The surface this nanobody covers is a patch of strands and loops, with a helix along one edge, on a DUF2470 domain-containing protein from Gemmatimonadota. No binder here has been made or tested, and both the structures and the binding effects are computed.

Target sequence: MTTETTSALAPADVLAATRDFFLGDDRMVDAWVDTESDTHIAFCTFRGNLSVAAFPDPAGPDGTRIRVTTLREEGIVPRLLAYLALAHARPSNVGP

Starting nanobody: EVQLVESGGGLVQTGDSLRLSCAASGSISSSDNVAWFRQAPGKQRELVARVLGDGSTGYADFAKVRFTISRDTAKQTVYLQMSSLRPEDTAVYYCAVQRRTTNYWGQGTQVTVSS

A model of the two together, with the target as the first chain:
């Protein structure tokens, strides 16, 4: 399954937020980083796998294109995308 | 830094048992999470079993009945006991340690199960 969306976050910030979703405080899925690069992060889970790729998209509405690809973790994709949307609404440079 | 070395792999028959070991050269804290992965030729790497810092264990469906993960913090070693092995368990098995946000991987040990 592959799902695409956009974000105003830079590609690196999308990948960091993805890492925080899977490895942060609310760990709802046993997920472990398999591979990563400047443009993607991929996880193994007990049921399958999930990867997030983030690319510059300067012609797009938000500047970054996100592609989520998964085997057997389709149910988590809406939650991940909602989490990424919250990270977009909460930029890393939010004042105190 | 943690360096991990897996051992205990080999060629076995369907129905056999194997115990994999993962020795760590650096300190593994009791709060570190540890796991076993496997990767068959041409397949993506998959999570087999893990034990969290709080001692809780988790298993993939294919492993729940047949495999047991354990750790011995005093010996800095993680184990995977595999029973009732099947040809589909043939893979390179990797040990992993997750410390905060950093994963450390071993080089893998080959397990081959003939019918």
């Amino acid at each position: 399954m592959t799902t695409e969306t956009t974000s105003a976050l830079a590609p690196a910030d999308v990948l960091a937020a993805t890492r925080d979703f899977f490895l942060g405080d609310d760990r709802m899925v046993d997920a472990w980083v398999d591979t990563e690069s400047d443009t993607h992060i991929a996880f193994c889970t007990f049921r399958g796998n999930l990867s997030v790729a983030a690319f510059p998209d300067p012609a797009g509405p938000d500047g970054t294109r996100i592609r989520v690809t998964t085997l057997r973790e389709e149910g988590i994709v809406p939650r991940l995308l909602a989490y990424l949307a919250l990270a977009h609404a909460r930029p890393s440079n939010v004042g105190p | 830094e943690v360096q991990l070395v897996e051992s205990g792999g080999g060629l076995v028959q369907t129905g056999d048992s194997l115990r994999l070991s993962c020795a760590a050269s650096g300190s593994i804290s009791s709060s570190d999470n540890v796991a076993w992965f496997r990767q068959a030729p041409g397949k993506q790497r998959e999570l087999v079993a893990r034990v969290l810092g709080d001692g809780s264990t988790g298993y993939a469906d294919f492993a729940k009945v047949r495999f047991t993960i354990s750790r011995d913090t005093a010996k800095q070693t993680v184990y995977l006991q595999m029973s009732s092995l099947r040809p589909e368990d043939t893979a390179v098995y990797y040990c992993a340690v997750q410390r905060r946000t950093t994963n450390y991987w071993g080089q893998g040990t080959q397990v081959t199960v003939s019918s």

Numbering runs sequentially along each chain, without an antibody scheme. At the start, binder residues from the framework and all three CDRs surround the target's W32. Binder L47, R50 and A60 lie against target F46, while binder R45 and R50 form salt bridges with target D34 and D30, respectively. Each trial modifies the working design, meaning the best one so far.

The first trial is A35F, at a CDR1 alanine resting against target W32. The variant's complex is predicted to be weaker than the working design's. No reliable pose emerges, probably because a phenyl ring cannot fit where a methyl group meets the tryptophan. A35 stays.

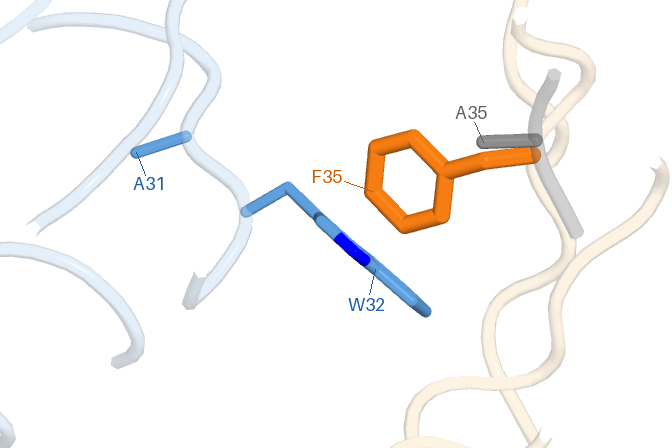
A35F beside target A31 and W32, with the old side chain gray, the new one orange and target residues blue. Only one of the repeated predictions is pictured each time, with dashes for its possible hydrogen bonds; the text follows the consensus of the predictions, so the two can differ.

Next, N33M replaces a CDR1 asparagine lying on target W32, and N103D replaces a CDR3 asparagine that touches target V33 and hydrogen-bonds to its backbone. Predicted binding drops sharply, and the binder cannot be placed with confidence. Aspartate lacks asparagine's side-chain hydrogen-bond donor, which could matter, but either change may be responsible. Neither is kept.

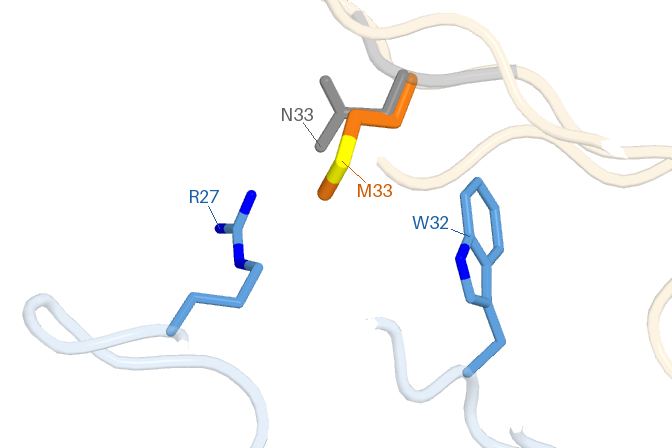
N33M near target R27 and W32, overlaid on the earlier design's pose.

L52K and G53S alter two CDR2 residues with no consistent target contact. In the prediction, they seem not to matter for binding. K52 only brushes target D30 and S53 finds no lasting partner, so there is apparently little to gain. The working design stands.

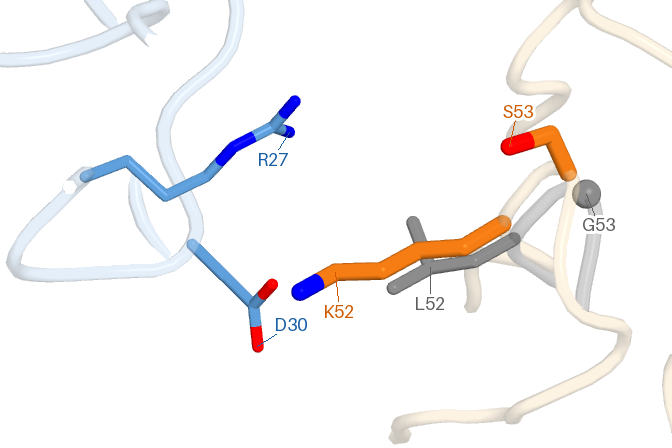
L52K and G53S with target R27 and D30.

Q98R changes a CDR3 glutamine that leans on target W32. Introducing it raises the predicted affinity. The arginine still covers W32, reaches target L23 and hydrogen-bonds to the backbone of target A31, while binder L52 settles against target V29. Arginine likely suits this spot because its long stem can pack while its tip donates hydrogen bonds. R98 joins the working design.

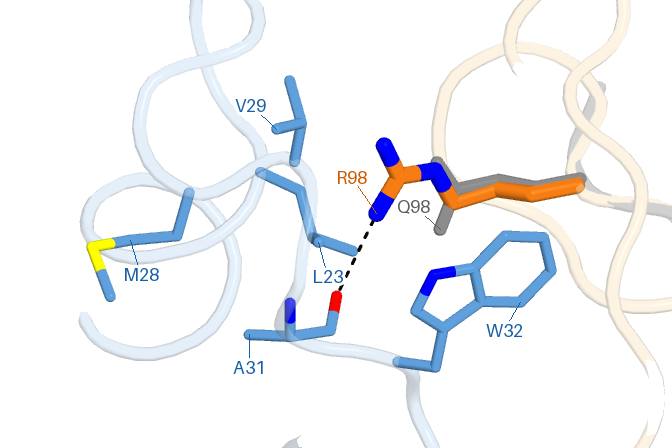
Q98R among target L23, M28, V29, A31 and W32.

V34N swaps a CDR1 valine that only grazes target W32. This variant is expected to bind about as well as the working design. The asparagine is just as marginal a contact, suggesting that this side chain contributes little to the interface. The valine stays.

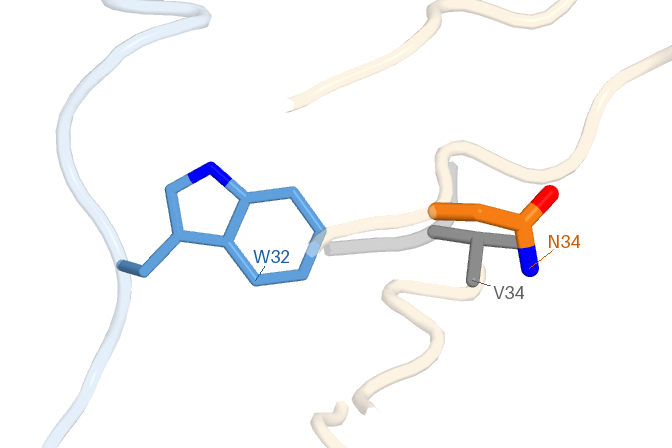
V34N next to target W32.

Y59L changes a CDR2 tyrosine that skims target F46. It comes with T101M in CDR3, where the threonine touches target L23 and makes a backbone hydrogen bond to target R19. The variant's affinity is estimated to be higher than the working design's. M101 keeps that bond and lies across both R19 and L23, L59 remains peripheral, and binder A96 eases off target W32. Methionine's flexible, nonpolar chain plausibly covers the helix better, though the two changes are not tested apart. Both are carried forward.

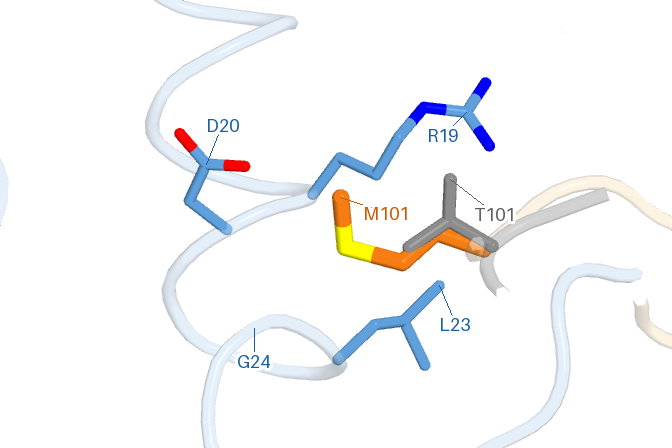
T101M with target R19, D20, L23 and G24.

L59H replaces the leucine at the fringe of target F46, and R98Q removes the arginine contacting target L23, W32 and the A31 backbone. The modelled complex is less tight than the working design's. H59 hardly reaches F46. Q98 keeps the packing but hydrogen-bonds to target R27 instead of A31, and binder L52 leaves target V29. The earlier gain from Q98R makes the reversal the likelier cause. Both changes are discarded.

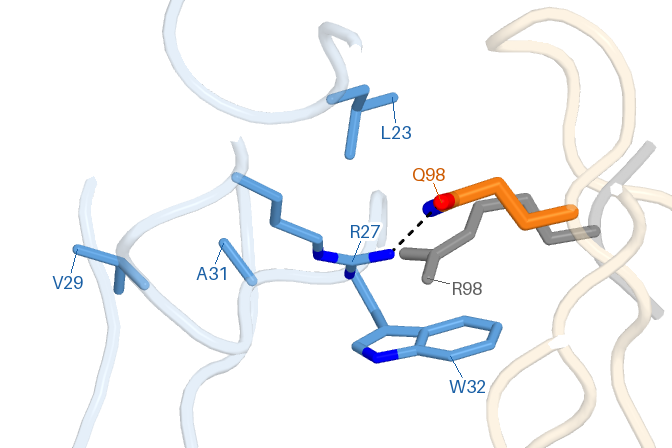
R98Q with target L23, R27, V29, A31 and W32.

L52E changes the leucine now resting on target V29, while T102R changes a CDR3 threonine in faint contact with target R19. Computed binding falls steeply. E52 puts a negative charge near target D30, and R102 scarcely meets R19. Elsewhere, binder R50 and A96 gain some packing, but binder R45 loses its bond to the target D34 backbone and binder R98 sits close to the positive target R27. Repulsion at E52 is a reasonable suspect, although T102R may contribute. Neither is retained.

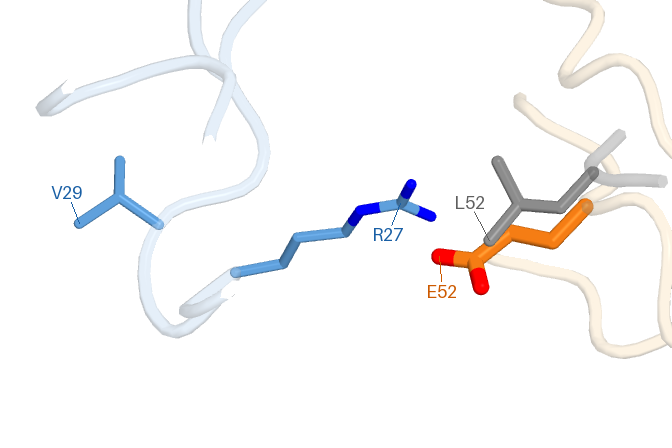
L52E near target R27 and V29.

N33D alters the asparagine on target W32, and G58A alters a CDR2 glycine just within reach of target F46. Together they seem to help binding in the model. D33 stays on W32 and forms a salt bridge with target R27, and the new methyl of A58 packs against F46. Binder R98 also lies near R27, so the aspartate may offset that repulsion. Either change could supply the gain, and both enter the working design.

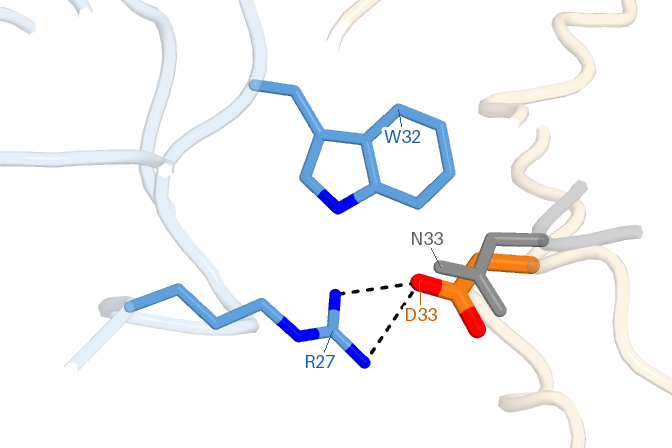
N33D with target R27 and W32.

A35L enlarges the alanine against target W32. Alongside it, R98Q replaces the arginine, which now covers W32, neighbors target R27 and bonds to the backbone of target V29 and A31. Introducing the pair greatly lowers predicted affinity and leaves the pose uncertain. Crowding at position 35 and the loss of arginine's bonds could both contribute. The working design is unchanged.

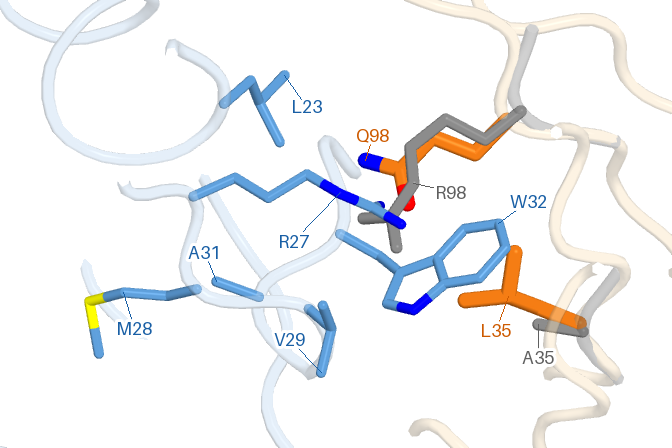
R98Q and A35L overlaid on the earlier design's pose, with target L23, R27, M28, V29, A31 and W32.

A35N changes the same alanine on target W32, while N103L replaces the asparagine bonded to the target V33 backbone. This variant is predicted to be a much weaker binder, with no dependable pose. Asparagine may be too large at 35, and a leucine side chain cannot hydrogen-bond at 103, but their effects cannot be separated. Both are dropped.

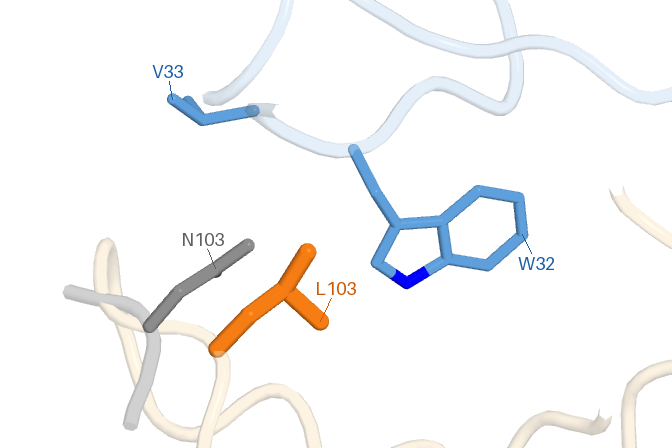
N103L beside target W32 and V33.

A58T acts alone on the alanine that meets target F46. Its affinity is estimated to be far below the working design's, and its placement is unresolved. Since glycine and alanine both allow a pose, threonine's branched side chain probably exceeds the available space. A58 stays.

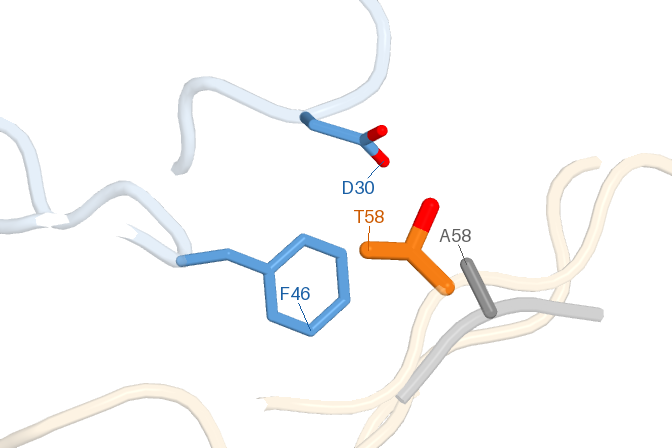
A58T near target D30 and F46, overlaid on the earlier design's pose.

D33S replaces the aspartate that pairs with target R27 and lies on target W32, and A96L enlarges a CDR3 alanine that grazes W32. The complex is predicted to be much looser. Both new residues pack on W32, but the salt bridge is gone. Binder R45 also loses its packing and backbone bond with target D34, and binder L52 leaves target V29. The missing charge, a shift forced by the leucine, or both could explain this. Neither change is kept.

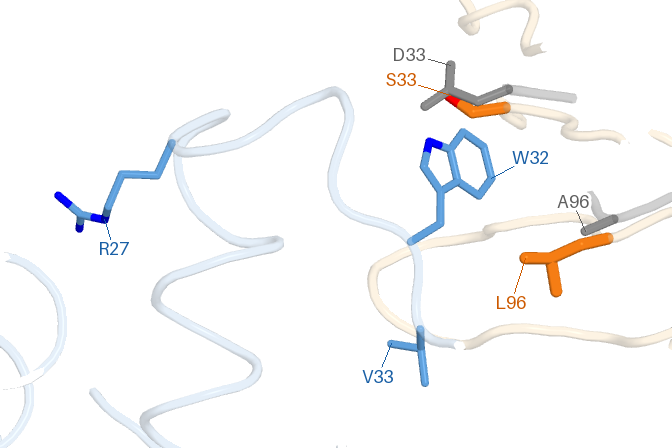
D33S and A96L with target R27, W32 and V33.

R100G removes a CDR3 side chain with no persistent target contact. Predicted binding drops heavily. The glycine has no partner either, so direct contacts do not explain it. Binder N103 and W105 gain contacts with target V33, but binder R45 loses its bond to the target D34 backbone, and binder L52 and R98 lose their hold on target V29. Glycine may let the loop change shape. R100 is retained.

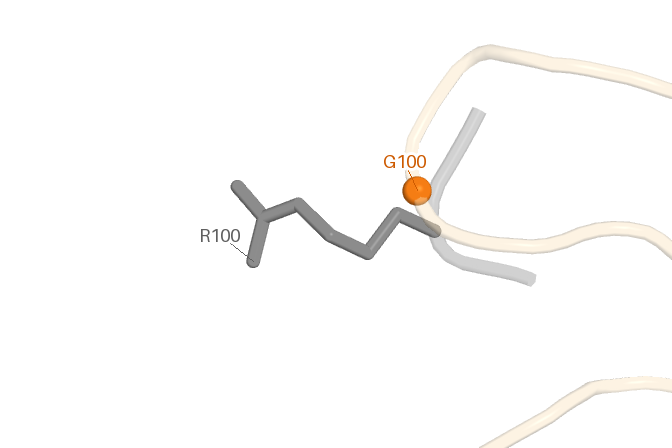
R100G, with no target residue near enough to be drawn.

R98E reverses the charge of the arginine that lies on target W32, near target R27, and bonds to the target V29 and A31 backbone. In the model it seems to hurt binding badly, and no convincing pose is found. Glutamate might look like a good partner for R27, but it cannot donate hydrogen bonds to backbone carbonyls, which likely matters more here. The arginine stays.

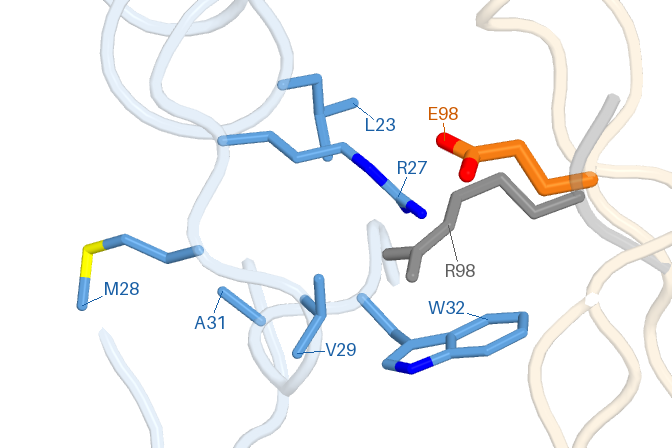
R98E overlaid on the earlier design's pose, with target L23, R27, M28, V29, A31 and W32.

A58L enlarges the alanine on target F46, and N103D changes the asparagine bonded to the target V33 backbone. Introducing them cuts predicted affinity severely and leaves the binding geometry undetermined. Crowding at 58 would agree with the threonine result, and a lost donor at 103 may add to it. Both are set aside.

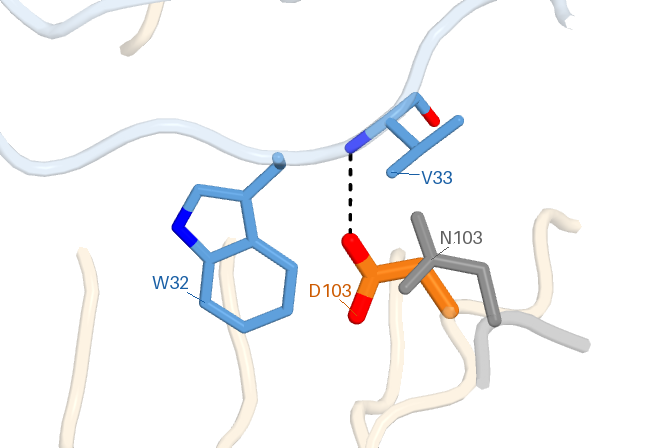
N103D beside target W32 and V33.

The best design overall carries N33D, G58A, Y59L, Q98R and T101M. It is predicted to bind far better than the starting nanobody, with moderate confidence in the modelled interface.

Final sequence: EVQLVESGGGLVQTGDSLRLSCAASGSISSSDDVAWFRQAPGKQRELVARVLGDGSTALADFAKVRFTISRDTAKQTVYLQMSSLRPEDTAVYYCAVRRRMTNYWGQGTQVTVSS

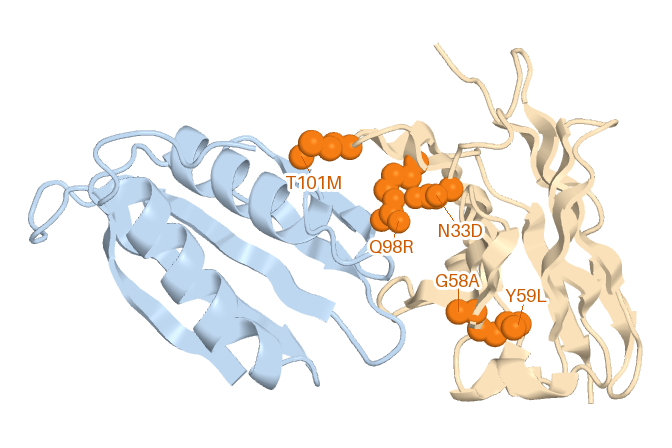
The whole final complex, with the target pale blue, the binder pale orange and side chains that differ from the start as orange spheres.

The predictions favor a binder that closely encloses target W32 and F46. Binder F37, L47, R50 and A60 supply much of that packing, and R45 and R50 pair with target D34 and D30, though these positions are never varied. Arginine at binder position 98 has the clearest support, combining packing on W32 with hydrogen bonds to the target's loop backbone.

The predictions also favor an aspartate at binder position 33 facing target R27, a methionine at 101 over the target helix, and an asparagine at 103 bonding to the target V33 backbone, although that evidence comes from paired changes. Binder positions 35 and 58 are best kept as small as alanine. Avoid bulk at those two sites, glutamate at 98 and probably at 52, and glycine at 100, where arginine appears to matter without a steady contact of its own.